Student: One phenylalanine stands out at the start of a target helix, beside a loop rich in small polar residues. The target is an archaeal prenyltransferase alpha-alpha toroid domain-containing protein, and the binder is an 83-residue minibinder.

Target: MLLKETLDYVRACEKPYGGFTVVPNTSTPYMEHVYYGVSTLNLLGGRLKYPNQTTELVLKCQNANSGFARSDVGISTFEDTFYAVSILKTIEERWLFA

Starting binder: MKKIKIKLKINFKKQKGGSESEQLLTAHLNLMAVKLLQTEDKEEAKKIVEKYSKIVKKHKKKNGKIDPSPEEFIKKFGDLFLS

In silico complex, binder last:
Amino acid sequence: MLLKETLDYVRACEKPYGGFTVVPNTSTPYMEHVYYGVSTLNLLGGRLKYPNQTTELVLKCQNANSGFARSDVGISTFEDTFYAVSILKTIEERWLFA
Amino acid sequence: MKKIKIKLKINFKKQKGGSESEQLLTAHLNLMAVKLLQTEDKEEAKKIVEKYSKIVKKHKKKNGKIDPSPEEFIKKFGDLFLS
């Protein structure tokens, strides 16, 4: 798998309103896909184009019980909460302070 | 700006379905995760994990096992923040 081609594909899935989709031509980001997009960029030394928008998207998914759902209209789960916190930690450490 | 600002808004109001004690425990575990994100000091993070580990042990002793596993949840966040 070529590093440049992987980065280009992941960047094509990043949305200007925040988040990532599984393929470039869809519009709705879900927490799992955002997690994998952020994690792949982090692993391969890439950068988010839209770190503030992705942060805002993730925060919109927070429910009243402090947990996070897969979207802004979902019920929180432990998995989506772990994804969300991992995303926010990565953005904070790598892309808001670099 | 050094930290993403997350609102720590805890709503312990009863939800429909499930037991009240399980809903409260879930809210506590989610709060732990958010508190860990807000914490820069590793010793403070360790104390947070220890506090919520005790809460889970007490709940399990009183109410038995629950699914998904609260212990696994705490371990995942401990690994993320303390390693």

Tutor: That is the target's Phe78, initially touching binder Phe73. Every structure and binding effect here, however believable, is computed rather than measured. We compare each variant with the parent, the best design so far.

Student: What about I4V, in the binder's N-terminal loop, with N30D in helix 1?

Tutor: The pair ranks far worse, with no reliable placement on the target. Ile4 lies against target Leu59, Leu88 and Leu96, while Asn30 hydrogen-bonds to the backbone of target Asn65. Valine is shorter and aspartate lacks the amide donor, so either mutation could be responsible.

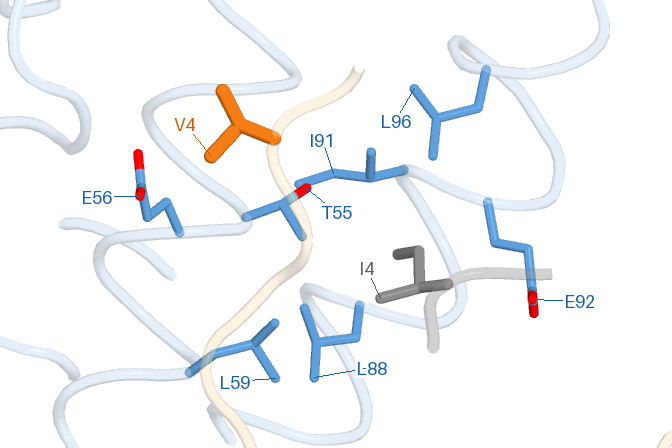
I4V overlaid on the parent's pose near Leu59, Leu88 and Leu96, with the old side chain gray, the new orange and target residues blue. Throughout, dashed lines are the polar contacts of just the one model drawn; some don't hold up in repeat predictions, and the text doesn't count them.

Student: And K9Y, further along that loop?

Tutor: It is predicted to be tolerated, but no better. Tyr9 gains contact with target Ala64 and a backbone hydrogen bond to Ser66, while binder Asn11 loses its bond to Ala64, perhaps an even trade. The parent stays.

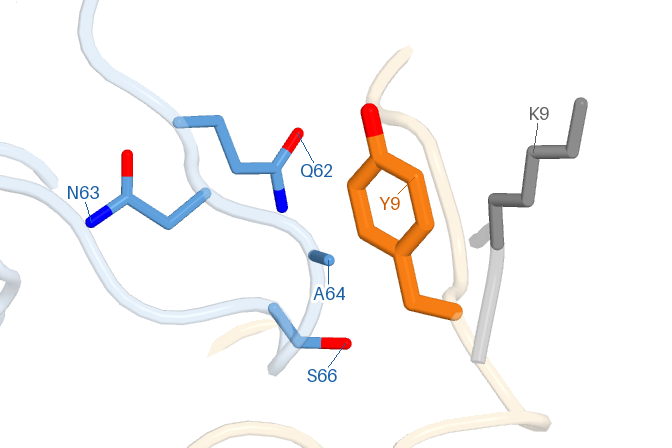
K9Y beside target Ala64 and Ser66.

Student: What does L31N do in helix 1?

Tutor: It is predicted to improve binding and becomes the parent. Leucine only grazes target Ser66, whereas asparagine hydrogen-bonds to it, and binder Asn30 adds a bond to Asn65. An amide probably suits this polar loop better.

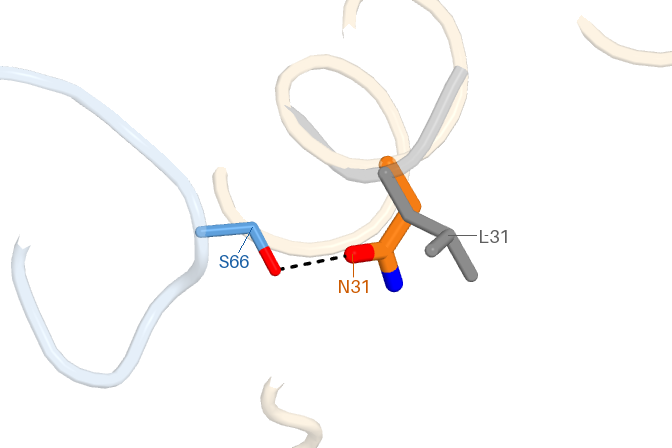
L31N beside target Ser66.

Student: And N30F next door?

Tutor: The modelled interface deteriorates. The ring reaches target Asn65 through Gly67, Ser76 through Phe78, and Thr81, but gives up Asn30's hydrogen bonds to Asn65. Here, wider contact apparently fails to repay that loss.

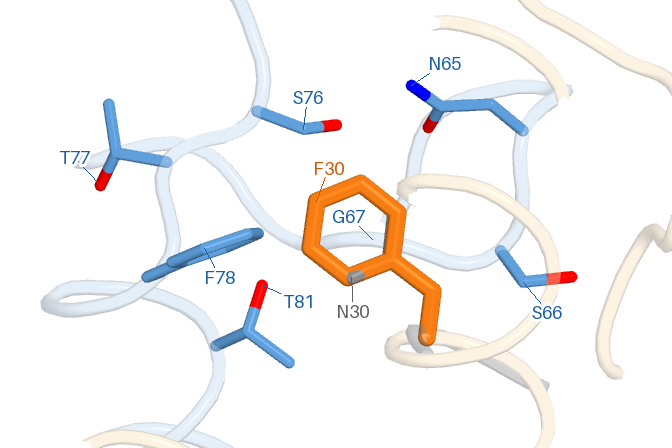
N30F among target Asn65, Ser66, Phe78 and Thr81.

Student: Suppose N30F comes with K76R in helix 3?

Tutor: That also scores below the parent. Phe30 makes the same exchange. Arg76 keeps lysine's contact with target Phe82 and adds a salt bridge to Glu79, without rescuing the variant.

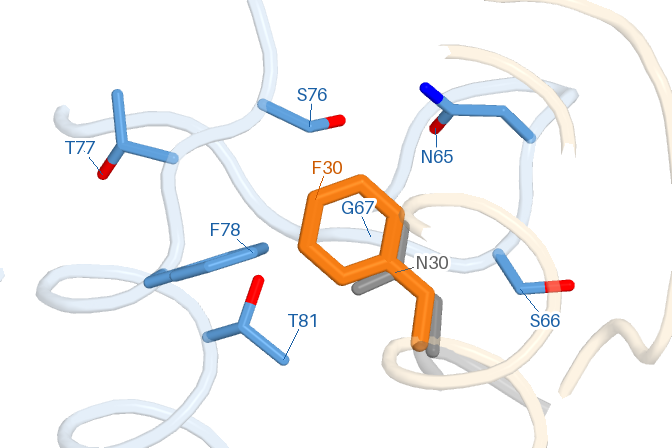
N30F, in the variant with K76R, near target Asn65 and Phe78.

Student: How about K5E in the loop and V34I in helix 1?

Tutor: They rank level with the parent, which stays. Position 5 has no lasting target contact with either charge. The longer Ile34 reaches target Phe68, but binder Asn30 loses a bond to Asn65, possibly offsetting that.

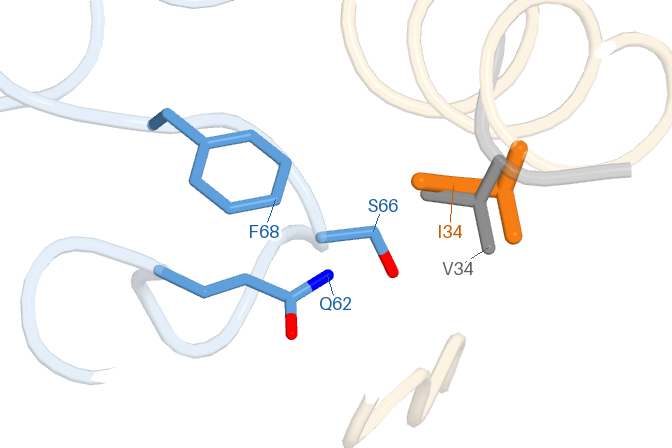
V34I near target Gln62, Ser66 and Phe68.

Student: What of K2L near the N-terminus, with L37F in helix 1?

Tutor: This is predicted to be very damaging, and the binder finds no dependable pose. The parent's Lys2 has no steady partner, whereas Leu37 rests against target Val85, Leu88 and Lys89, so position 37 is the likelier suspect.

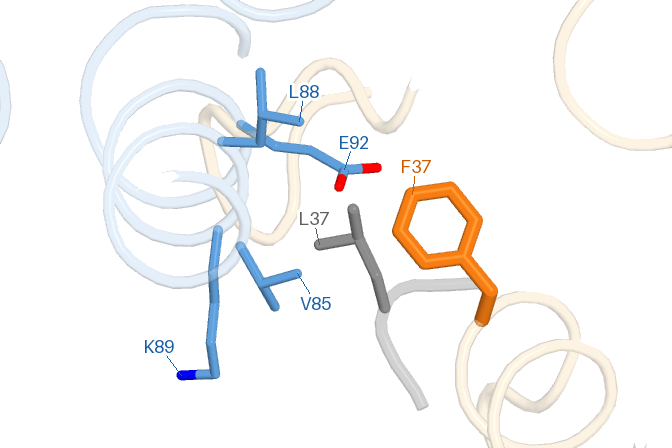
L37F overlaid on the parent's pose near target Val85, Leu88 and Lys89.

Student: And L37F alone?

Tutor: It too ranks far worse, again without a trustworthy pose. L37F is therefore enough to upset this parent, perhaps because the rigid ring is harder to accommodate than leucine.

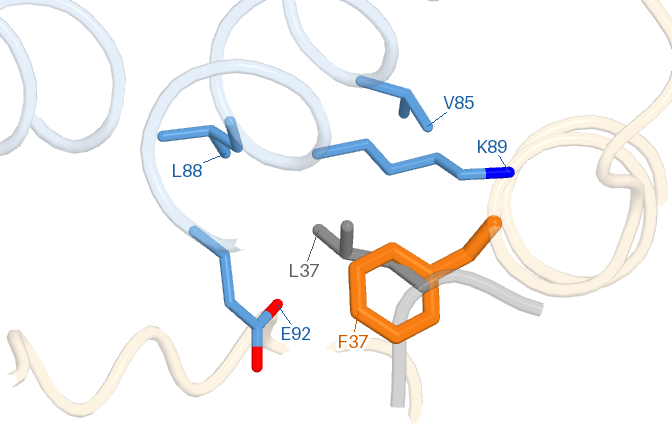
L37F with target Val85, Leu88, Lys89 and Glu92.

Student: What happens with L80A in helix 3?

Tutor: The modelled interface deteriorates sharply. Leucine spans target Phe82, Ser86 and Lys89, while alanine reaches only Phe82. That helix face seems to need a substantial nonpolar side chain.

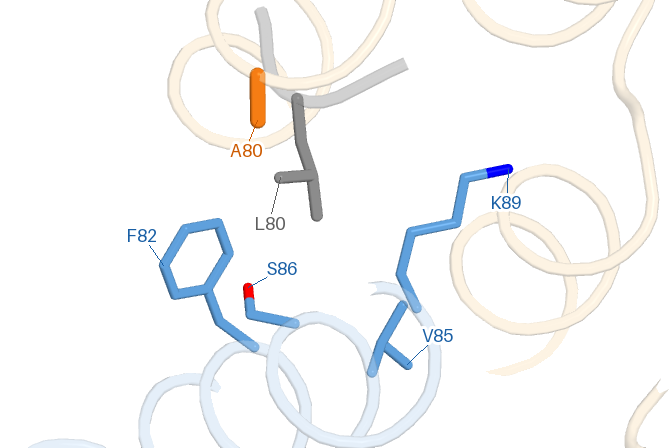
L80A facing target Phe82, Ser86 and Lys89.

Student: And A33V in helix 1?

Tutor: It scores far below the parent, leaving the pose uncertain. Ala33 just brushes target Thr81 and Val85. There may be no room for branched valine, which also favors helices less.

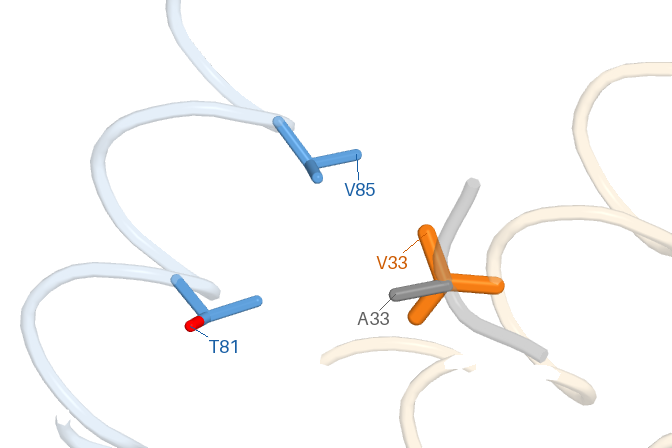
A33V near target Thr81 and Val85.

Student: What about L37F with S69K in helix 3?

Tutor: Together they are predicted to be advantageous, and both enter the parent. Phe37 keeps leucine's partners, target Val85, Leu88 and Lys89. Ser69 has no steady contact, but Lys69 reaches Phe78, as does binder Thr26. Lysine's long hydrocarbon stem can lie against a ring, which may steady the pose enough to accommodate Phe37. S69K never appears alone, so whether Phe37 itself helps is unknown.

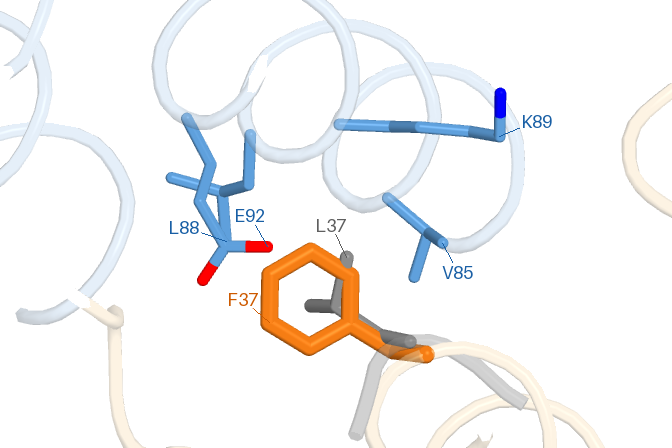
L37F, in the variant with S69K, against target Val85, Leu88 and Lys89.

Student: How does N30F fare on this parent?

Tutor: Here it is predicted to improve binding, and it is carried forward. The ring again trades the Asn65 hydrogen bonds for the same broad patch, including target Phe78, so its own contacts don't explain the reversal. With Phe37 and Lys69 present, those bonds may be more dispensable.

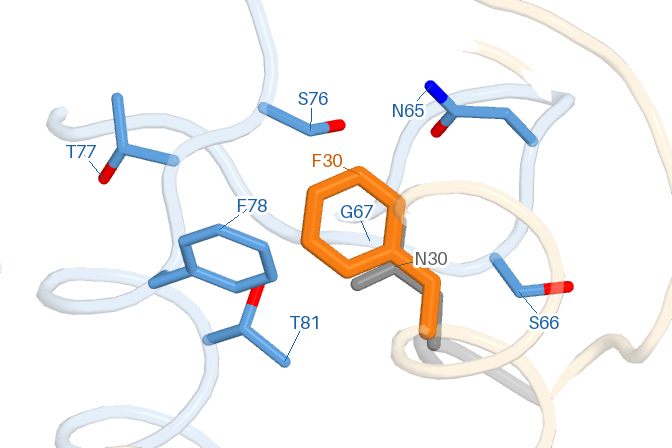
N30F among target Asn65, Ser76, Phe78 and Thr81.

Student: And Q15S, in the loop before helix 1?

Tutor: It ranks worse. Gln15 hydrogen-bonds to target Asn65 and the Ser76 backbone and touches Ile75. Serine, probably too short, keeps none of this.

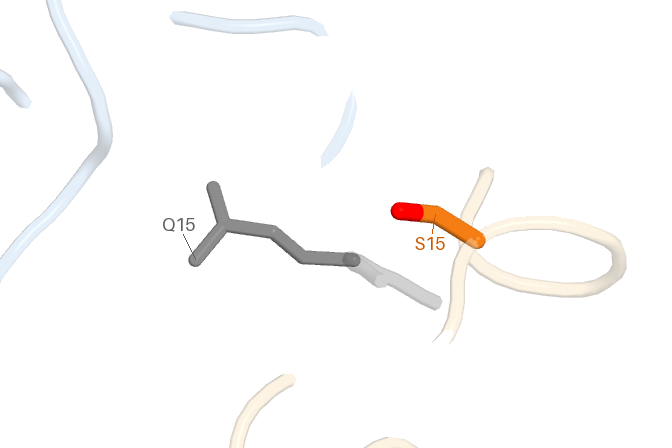
Q15S with the parent overlaid on the new pose, and no target residue near enough to draw.

Student: What does K5Y do?

Tutor: It is predicted to impair binding. In this parent, Lys5 forms a salt bridge with target Glu92. Uncharged tyrosine loses it and only skims Leu59, while the binder's backbone bonds to Leu96 and Ala98 disappear.

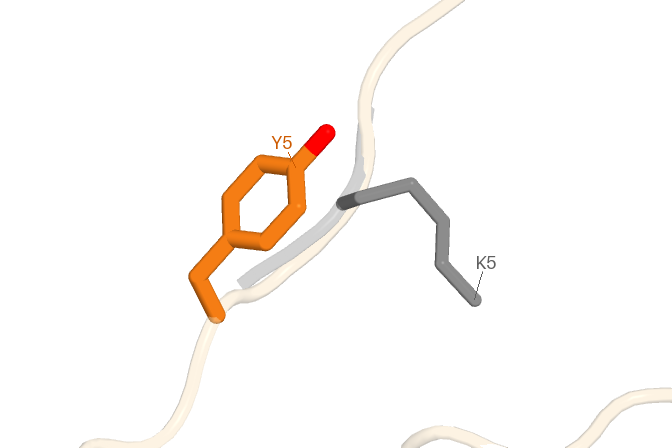
K5Y with the parent overlaid on the new pose, and no target residue within drawing range.

Student: And M1Y, at the binder's tip?

Tutor: That scores below the parent. Flexible Met1 rests on target Phe97, whereas tyrosine merely brushes Ala98. Binder Ile4 also loses its backbone bond to Leu96, suggesting a loosened terminus.

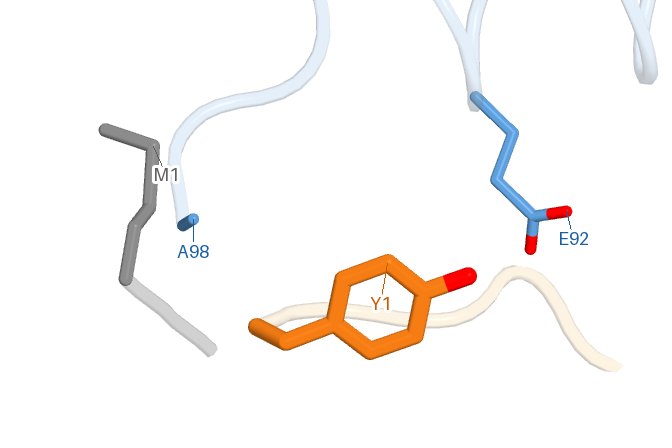
M1Y with the parent overlaid on the new pose, near target Glu92 and Ala98.

Student: What about K69F in helix 3?

Tutor: The modelled interface deteriorates. Both side chains touch target Phe78, but this parent's Lys69 also forms a salt bridge with Glu79. The charge probably matters, although the binder's N-terminal contacts shift too.

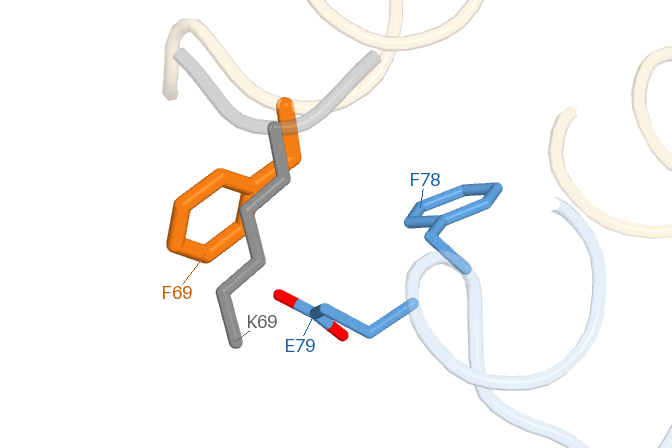
K69F beside target Phe78 and Glu79.

Student: And K9Q in the loop, with F81W in helix 3?

Tutor: They rank far worse. Position 9 moves from target Gln62 to Asn65 and Ser66, and the binder loses its backbone bonds to Leu96 and Ala98. The bulkier Trp81 keeps phenylalanine's partners, Val85 and Lys89. Neither mutation can be blamed individually.

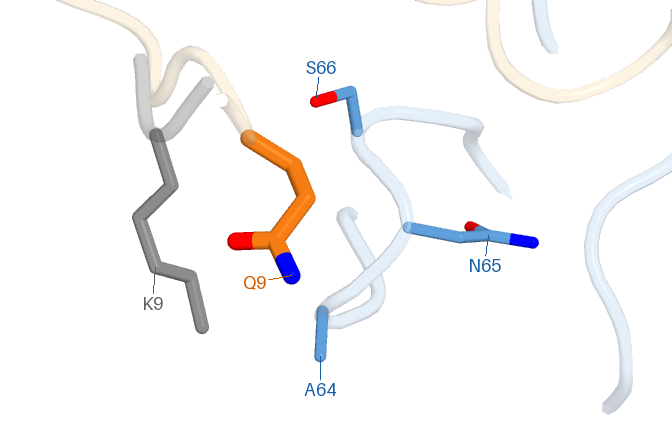
K9Q with the parent overlaid on the new pose, near target Ala64, Asn65 and Ser66.

Student: Which design is best overall?

Tutor: The one carrying L31N, L37F, S69K and N30F. It ranks far better than the start, with a confidently predicted interface.

Final binder: MKKIKIKLKINFKKQKGGSESEQLLTAHLFNMAVKLFQTEDKEEAKKIVEKYSKIVKKHKKKNGKIDPKPEEFIKKFGDLFLS

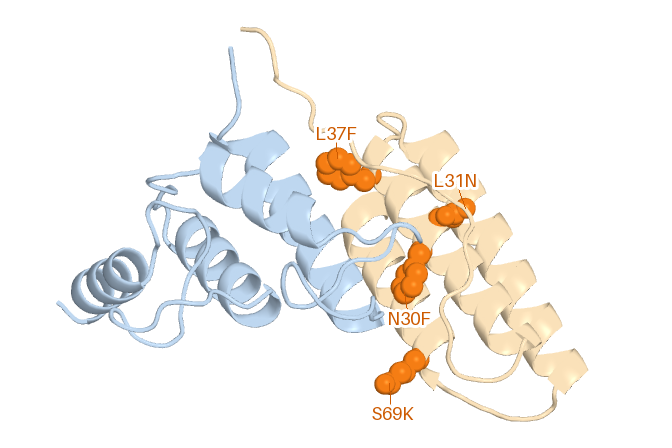
The final complex, with the target pale blue, the binder pale orange and the mutated side chains as orange spheres.

Student: So what does this target want from a binder?

Tutor: The predictions favor nonpolar cover on the target helix from Phe78 to Lys89, supplied by binder Phe30, Phe37, Phe73, Phe77, Leu80 and Phe81. The rings at 30 and 37 are conditional, appearing in better designs only alongside Lys69. They also favor amides at binder positions 15 and 31 for target Asn65 and Ser66, and lysines at 5 and 69 for Glu92 and Glu79. The binder's N-terminus, with Met1 retained, pairs with the backbone of target Leu96 and Ala98. The predictions argue against shortening Gln15 or Leu80, enlarging Ala33 to valine, or replacing those two lysines with aromatic rings.